The target is a DUF86 domain-containing protein from Fastidiosibacteraceae.

Target sequence: MIAERLQIFAKRMDKLNKHIKALDEYKALIDQMLKRQNIYNPQIFENLAVQDKAVLDAYLKRFSSVQDFLGAKIWSMMFGFVGIPAKAMTEVLYHAVKEGILDSLENWIEIREIRNELAHDYPDELEDALRDLQFCVDRYDALKAYYDNTLAFCAKHKVLK

Starting nanobody, numbered sequentially along the chain: QVQLQESGGGLVQAGGSLRLSCAASGSIRSATLNTWYRQAPGKQREWVATMTRRRKLFYASSVEGRFTLSRDNAKNTVYLQMNSLKPEDTAVYYCNLEYYNSQYWGQGTQVTVSS

Structure prediction before any mutation:
């Protein structure tokens, strides 16, 4: 039971690492775009090459995968190994804040809601969509910190090798 | 720039109800989050509940099922309905609005629940 669950957790951590590496690659490409032009300007955005727009879409997909995987697949299971029972998502997030993994529960909610709106309920105004896009790109550092803090927690509590 | 005014606090017997209001000087429709916090004497400020701009609702486990967030865009006001109040709900309650991480706070309103 415990050994089997640790194997599952290790595989989840490997998958999370792959999502992070892909996110890093797309963020670097976005940084290159931003050096050349203000992609959050509506006129500039509308004239972006299809390839550049595809990078933005790929970034948002990986951004979403990282956040959802951390919350739904990693933290609940991780806390279970150290005797912290958390079944509801808000309980999982509360403990992530208490352990210094997550900066605040409300920042997590904001990130998730804005990225979902951008992906599923595209804002009526392009300027609003670009503001949401800029927010998601700017919050790359936050997701990276959550990931790094997760690794530190796992190392501290010897949940992974 | 955005100013918030809480109201509706007071003294109530255990099992009773109160409705807190948070009136904003700026548009609540454009806020990315509205959050209520509370702070009891000698304790750290704790998260109570959050409403997103699409009105998705999140509650701390200690208040879920008893507290309800809502808003009235026409009155530019957010509400926290508190039912089945317990003495442990005694605290100063703070309203917070967030616009892409820029936060604005009210002054707080006292809620006291007697046993």
């Amino acid at each position: 039971m415990i050994a089997e669950r640790l194997q599952i957790f290790a595989k989840r951590m490997d998958k999370l690492n792959k999502h992070i590496k892909a996110l890093d690659e797309y963020k670097a490409l976005i940084d290159q775009m931003l050096k050349r032009q203000n992609i959050y300007n509506p006129q500039i955005f509308e004239n972006l090459a299809v390839q550049d727009k595809a990078v933005l879409d790929a970034y948002l997909k990986r951004f979403s995968s990282v956040q959802d995987f951390l919350g739904a697949k990693i933290w609940s299971m991780m806390f279970g190994f150290v005797g912290i029972p958390a079944k509801a998502m808000t309980e999982v997030l509360y403990h992530a804040v208490k352990e210094g993994i997550l900066d605040s529960l409300e920042n997590w909610i904001e990130i998730r809601e804005i990225r979902n709106e951008l992906a599923h309920d595209y804002p009526d105004e392009l300027e609003d969509a670009l503001r949401d896009l800029q927010f998601c790109v700017d919050r790359y550092d936050a997701l990276k910190a959550y990931y790094d803090n997760t690794l530190a927690f796992c190392a501290k509590h010897k949940v992974l090798k | 720039q955005v100013q918030l005014q809480e109201s509706g606090g007071g003294l109530v017997q255990a099992g009773g109800s109160l409705r807190l209001s948070c009136a904003a000087s700026g548009s609540i429709r454009s806020a990315t989050l509205n959050t209520w916090y509370r702070q009891a004497p000698g304790k750290q400020r704790e998260w109570v509940a959050t409403m997103t701009r699409r009105r998705k609702l999140f509650y701390a486990s200690s208040v879920e099922g008893r507290f309800t967030l809502s808003r009235d865009n026409a009155k530019n006001t957010v509400y926290l309905q508190m039912n089945s109040l317990k003495p442990e709900d005694t605290a100063v309650y703070y309203c917070n609005l967030e616009y892409y991480n820029s936060q604005y706070w009210g002054q707080g309103t006292q809620v006291t629940v007697s046993s």

All structures and binding effects described here are predicted by computation, and none has been measured in a laboratory.

## Design 1: E98N

With E98N, in CDR3 of the nanobody, the modelled interface improves greatly over the starting design. The original Glu98 lies against the target's Glu110, which puts negative charges side by side. Asn98 is shorter and neutral, and it hydrogen-bonds to that same glutamate. The likely explanation is that a repulsion has become an attraction, since an amide can donate a hydrogen bond to a carboxylate. Elsewhere, the binder's Phe58 picks up contact with the target's Met89. The E98N variant becomes the working design.

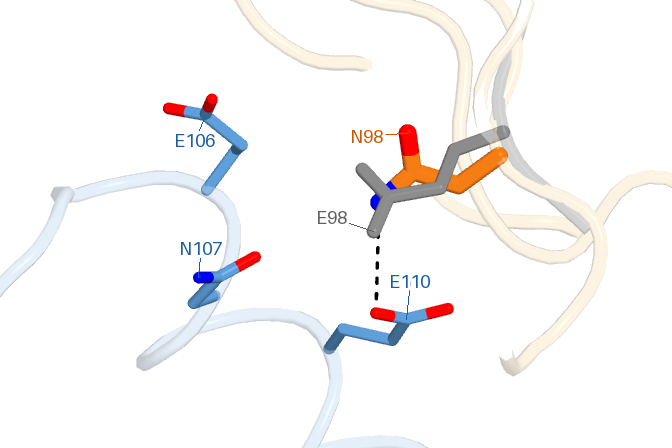
E98N beside the target's Glu106, Asn107 and Glu110, with the old side chain in gray, the new one in orange and target residues in blue. Each close-up shows one of several predicted models, with close polar atoms joined by dashes; the text goes by what most predictions agree on, which may be fewer bonds.

## Design 2: F58G

F58G, in CDR2, makes the modelled interface deteriorate sharply relative to the working design. The ring of Phe58 rests on the target's Met89 and Ile109, a hydrophobic patch on a largely acidic surface. Glycine has no side chain to cover it and makes no lasting contact.

The whole binder shifts. Its Lys56 loses both packing and a salt bridge with the target's Glu113, and its Arg53 no longer lies against the target's Glu117. A new backbone hydrogen bond from the binder's Asn101 to the target's Glu110 does not make up for this. The ring seems to help hold CDR2 in place, and Phe58 stays.

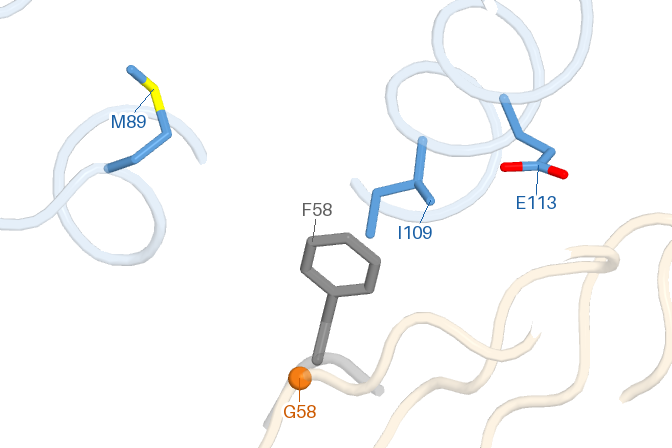
F58G with the target's Met89, Ile109 and Glu113.

## Design 3: R54K

After R54K, also in CDR2, the modelled interface is essentially unchanged. Arg54 lies along the target's Glu117. Lys54 does the same and adds a salt bridge to the target's Asp121, while the binder's Gln103 gains a hydrogen bond to the target's Asn107.

These additions bring no clear benefit. Both side chains are long, flexible and positive, so they may simply be interchangeable here. The working design keeps Arg54.

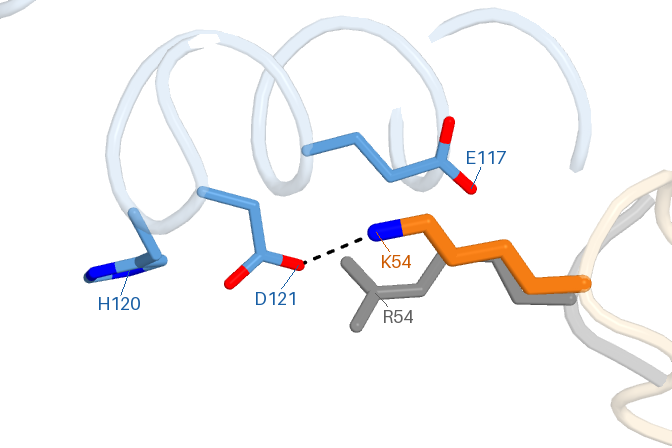
R54K with the target's Glu117, His120 and Asp121.

## Design 4: T35K

The next edit is T35K, in CDR1, and the modelled interface deteriorates badly. Thr35 only grazes the target's Glu106, whereas Lys35 forms salt bridges with both Glu106 and Glu110.

That looks attractive for an acidic site, but other contacts disappear. The binder's Trp47 comes away from the target's Thr90, its Thr50 from Ile109, and its Arg53 stops packing against Glu117. Lysine probably needs more room than this position offers, so its charge pairs come at the expense of the surrounding fit. Thr35 is retained.

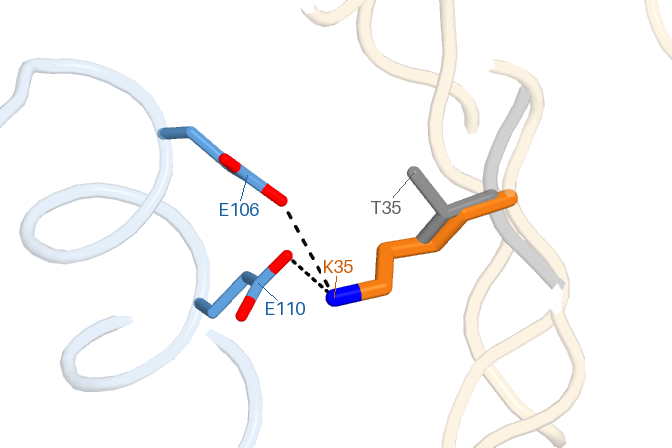
T35K with the target's Glu106 and Glu110, showing the old binder laid onto the new pose.

## Design 5: R53H

Applying R53H in CDR2 causes a large deterioration in the modelled interface. Arg53 lies against the target's Glu117 and forms salt bridges with both Glu117 and Asp132. His53 manages only a hydrogen bond to Glu117, although the binder's Tyr100 gains one to the target's Arg131.

Histidine is shorter than arginine and mostly uncharged at neutral pH. It appears to lack both the reach and the charge to tie these acidic residues together, and the edit is dropped.

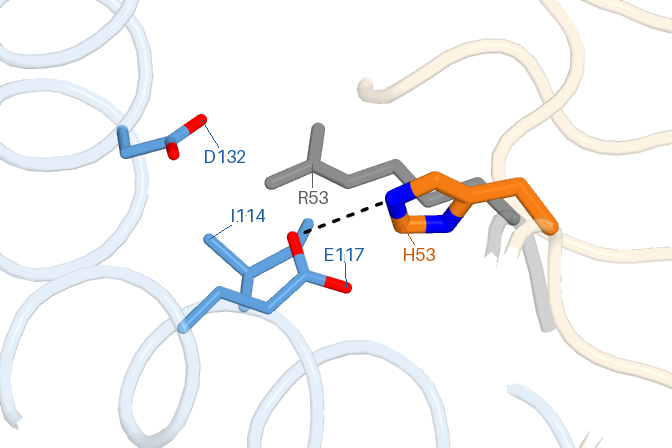
R53H with the target's Ile114, Glu117 and Asp132.

## Design 6: Y100R

When Y100R is made in CDR3, the modelled interface deteriorates. Tyr100 nestles among the target's Ile114, Arg131, Asp132 and Phe135, and hydrogen-bonds to Asp132. Arg100 keeps the contact with Phe135, forms a salt bridge to Asp132, and makes backbone hydrogen bonds with the target's Glu110 and Arg139.

However, it gives up the packing against Ile114 and brings its positive charge close to the target's Arg131. The binder's Arg53 and Phe58 also lose packing against the target's Glu117 and Met89, respectively. This pocket mixes hydrophobic surface with charges of both signs, which probably suits a neutral ring with a polar tip better. Tyr100 remains.

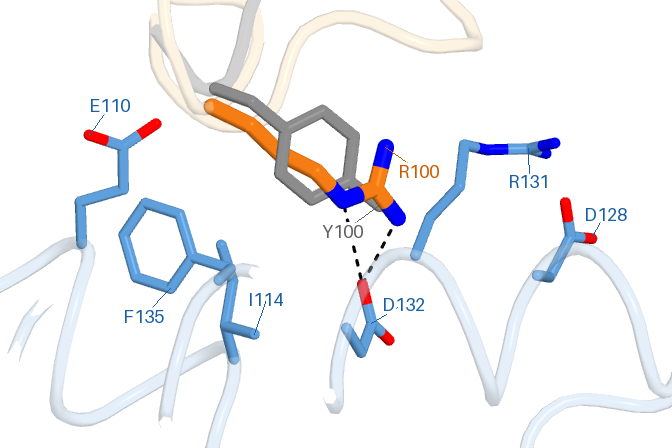
Y100R with the target's Glu110, Ile114, Asp128, Arg131, Asp132 and Phe135.

## Design 7: L33M

L33M, in CDR1, also leaves the modelled interface worse than that of the working design. Leu33 sits against the target's Glu106 and Glu110. Met33 keeps those contacts and reaches the target's Ile109 as well.

The contacts do not explain the result. Methionine's greater flexibility may make it more costly to hold in place than a compact, branched leucine, but that is a guess. The working design keeps Leu33.

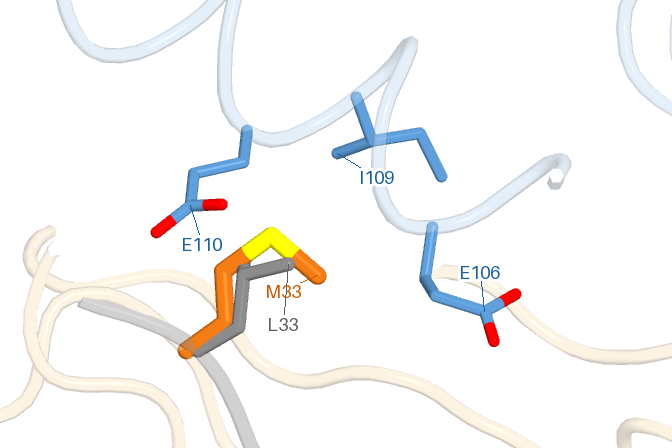
L33M with the target's Glu106, Ile109 and Glu110.

## Design 8: R53S

With R53S in CDR2, the modelled interface deteriorates severely. The prediction no longer settles on a reliable binding arrangement, so no contacts can be assigned to Ser53.

Serine is small and neutral, and cannot reproduce the salt bridges from Arg53 to the target's Glu117 and Asp132. Together with the histidine result, this suggests that the position needs a long, positively charged side chain. Arg53 stays.

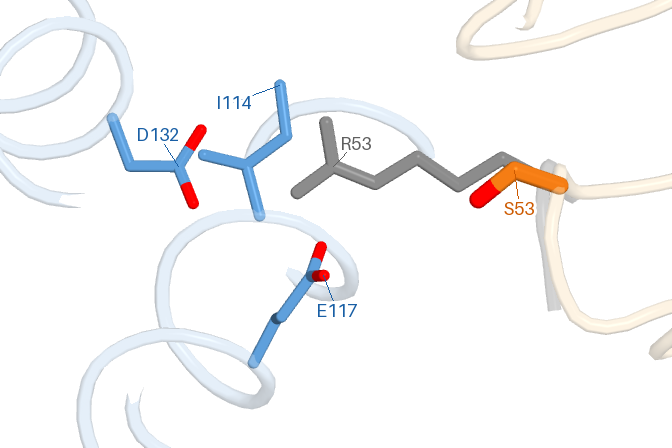
R53S with the target's Ile114, Glu117 and Asp132.

## Design 9: T50E

T50E changes the start of CDR2, and the modelled interface deteriorates markedly. Thr50 rests against the target's Ile109, while the Glu50 variant cannot be placed on the target with confidence.

A plausible reading is that a longer, charged side chain fits poorly against a hydrophobic isoleucine, where it would have to shed water without a partner for its charge. The edit is not carried forward.

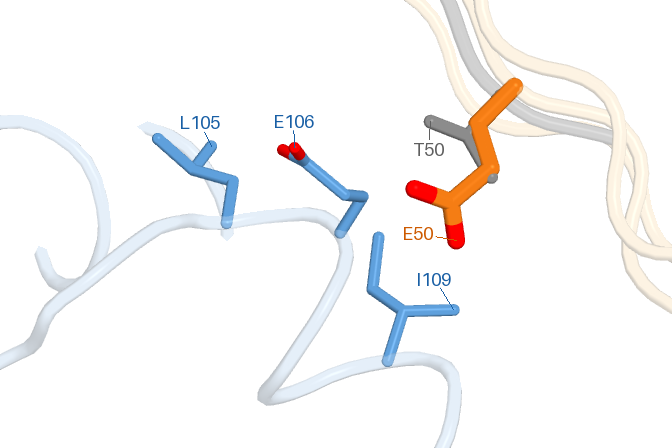
T50E with the target's Leu105, Glu106 and Ile109, showing the variant laid onto the earlier design's pose.

## Design 10: R54Y

Under R54Y, in CDR2, the modelled interface deteriorates. Tyr54 lies against the target's Glu117 just as Arg54 does, and the binder's Gln103 gains a hydrogen bond to the target's Asn107. Meanwhile, the binder's Arg53 loses its packing against Glu117, and its Phe58 leaves the target's Met89.

Since lysine is tolerated here and tyrosine is less so, the position seems to prefer a flexible, positive side chain near the target's acidic residues. A stiff ring may also disturb its neighbours in the loop. Arg54 is kept.

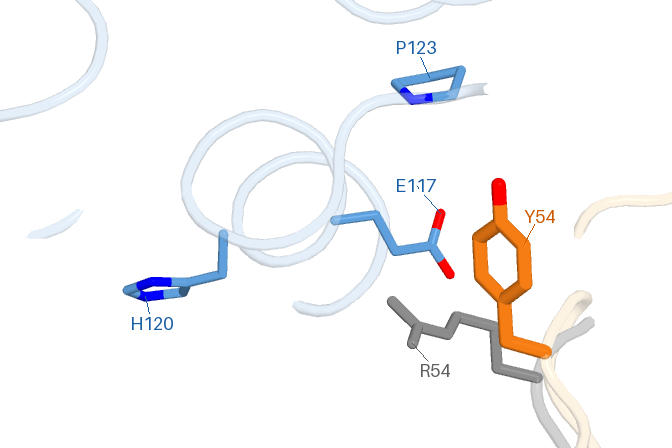
R54Y with the target's Glu117, His120 and Pro123.

## Design 11: T50K

The edit T50K, in CDR2, brings a steep deterioration of the modelled interface. As with glutamate, no trustworthy arrangement of the complex emerges, so nothing can be said about what replaces the contact between Thr50 and the target's Ile109.

Opposite charges give the same outcome, so the sign of the charge is unlikely to be the issue. More probably, this spot has little tolerance for length, for any charge, or for both. Thr50 remains in the working design.

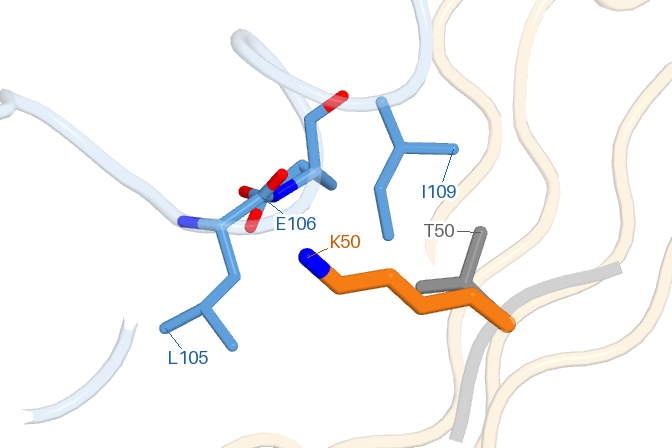
T50K with the target's Leu105, Glu106 and Ile109, showing the variant laid onto the earlier design's pose.

## Design 12: T32I

With T32I in CDR1, the modelled interface deteriorates substantially. Thr32 touches the target's Glu110 and Ile114 and hydrogen-bonds to Glu110. Isoleucine is similarly branched and keeps the packing, but it has no hydroxyl to make the bond.

The effects extend into CDR2. The binder's Arg53 loses its salt bridge to the target's Asp132 and its packing against Glu117, and the binder's Phe58 loses contact with the target's Met89. Arg54 of the binder gains a salt bridge to the target's Glu113, which is not enough. The small, polar threonine likely helps set how the loops meet the target, and it is retained.

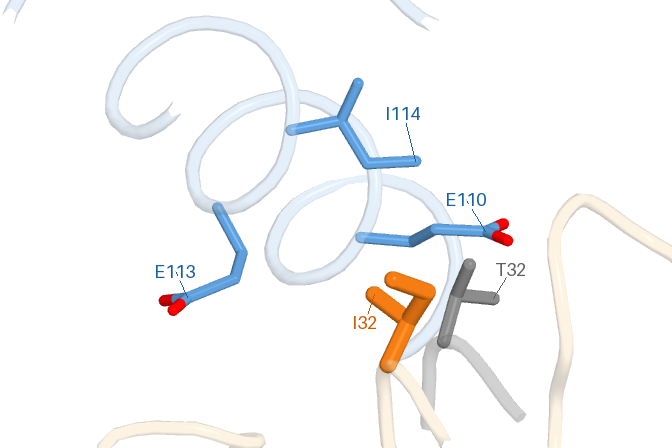
T32I with the target's Glu110, Glu113 and Ile114.

## Design 13: N101G

Following N101G, in CDR3, the modelled interface improves. Asn101 makes only glancing contact with the target's Phe135 and Arg139, so little is lost with its side chain. Gly101 makes a backbone hydrogen bond to the target's Glu110.

Glycine can adopt backbone angles that are awkward for other residues, and this may let the loop turn more comfortably toward the glutamate. The working design now carries E98N+N101G.

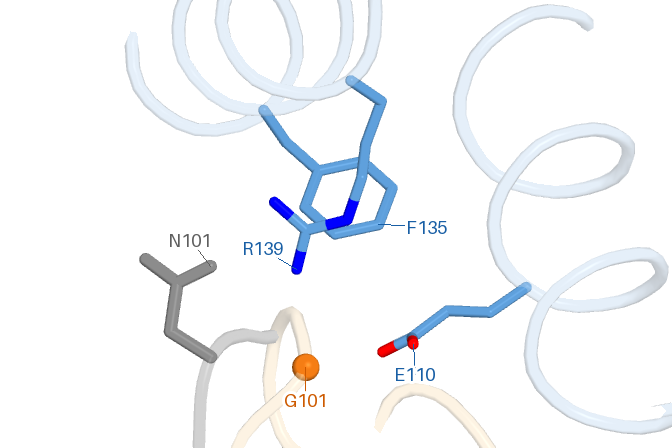
N101G with the target's Glu110, Phe135 and Arg139.

## Design 14: F58K

F58K, in CDR2, makes the modelled interface deteriorate heavily against the updated working design. Phe58 covers the target's Ile109. Lys58 abandons that contact and forms a salt bridge with the target's Glu113, which also places it near the like charge of the target's Arg112.

The binder shifts, and its Leu33 comes away from the target's Glu106. Both glycine and lysine lose the hydrophobic contact and move the binder, which supports the idea that the ring acts as an anchor. Phe58 stays.

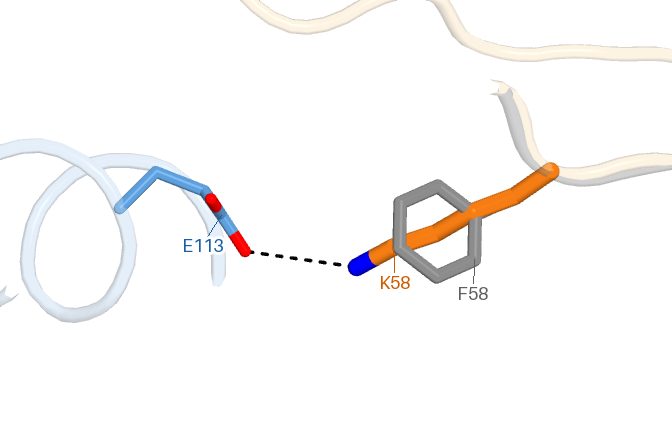
F58K with the target's Glu113, showing the old binder laid onto the new pose.

## Design 15: N98R

N98R revisits CDR3, and the modelled interface improves. Asn98 touches and hydrogen-bonds to the target's Glu110. Arg98 forms a salt bridge with that residue, lies along the target's Glu106 and hydrogen-bonds to its Asn107. The binder's Trp47 also gains contact with Glu106.

The progression from glutamate to asparagine to arginine fits an electrostatic explanation: beside this acidic patch, neutral does better than negative, and positive does better still. Arginine's reach probably helps too. The edit joins the working design.

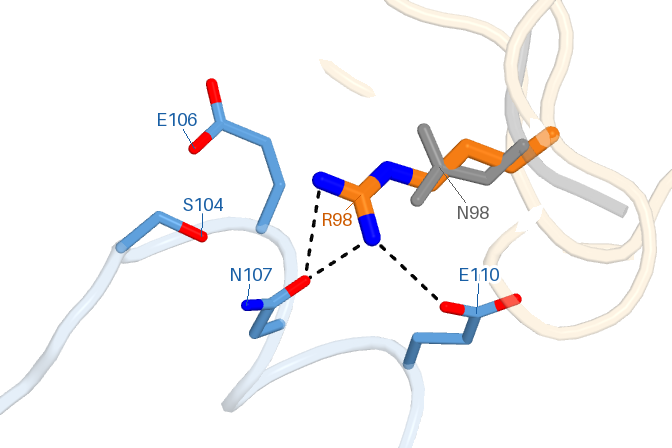
N98R with the target's Ser104, Glu106, Asn107 and Glu110.

## What the target wants from a binder

The best design overall carries E98R+N101G relative to the start. Its modelled interface is greatly improved and is predicted with confidence.

Final nanobody: QVQLQESGGGLVQAGGSLRLSCAASGSIRSATLNTWYRQAPGKQREWVATMTRRRKLFYASSVEGRFTLSRDNAKNTVYLQMNSLKPEDTAVYYCNLRYYGSQYWGQGTQVTVSS

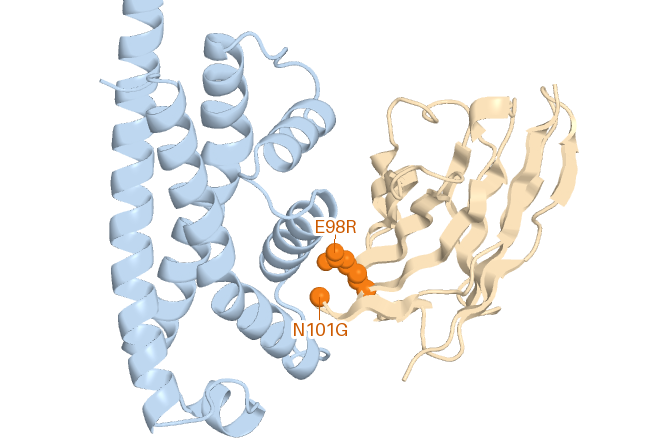
The whole final complex, with the target in pale blue, the binder in pale orange and the side chains that differ from the start as orange spheres.

The predictions favor a binder that surrounds the target's Glu110 with polar partners: the hydroxyl of Thr32, the positive charge of Arg98, and the backbone of Tyr100 and Gly101. Along the rest of the acidic face, they favor a long, positive Arg53 linking the target's Glu117 and Asp132, with either arginine or lysine at binder position 54. The binder's Lys56 pairs with the target's Glu113, and its framework residues Tyr37 and Trp47 meet Glu106, although these positions are not varied here.

The predictions also favor keeping the binder's aromatic anchors, Phe58 over the target's Met89 and Ile109, and Tyr100 in the pocket formed by Ile114, Arg131, Asp132 and Phe135. Leucine is preferred to methionine at binder position 33, and small, neutral threonines suit positions 35 and 50.

They argue against an acid at binder position 98, a shorter, neutral residue at 53, a tyrosine at 54, and the loss of the hydroxyl at 32. They also warn against adding charge indiscriminately. Positive residues at 35, 58 and 100 all form new salt bridges and still worsen the modelled interface, so extra charge appears to help only where it leaves the existing packing intact.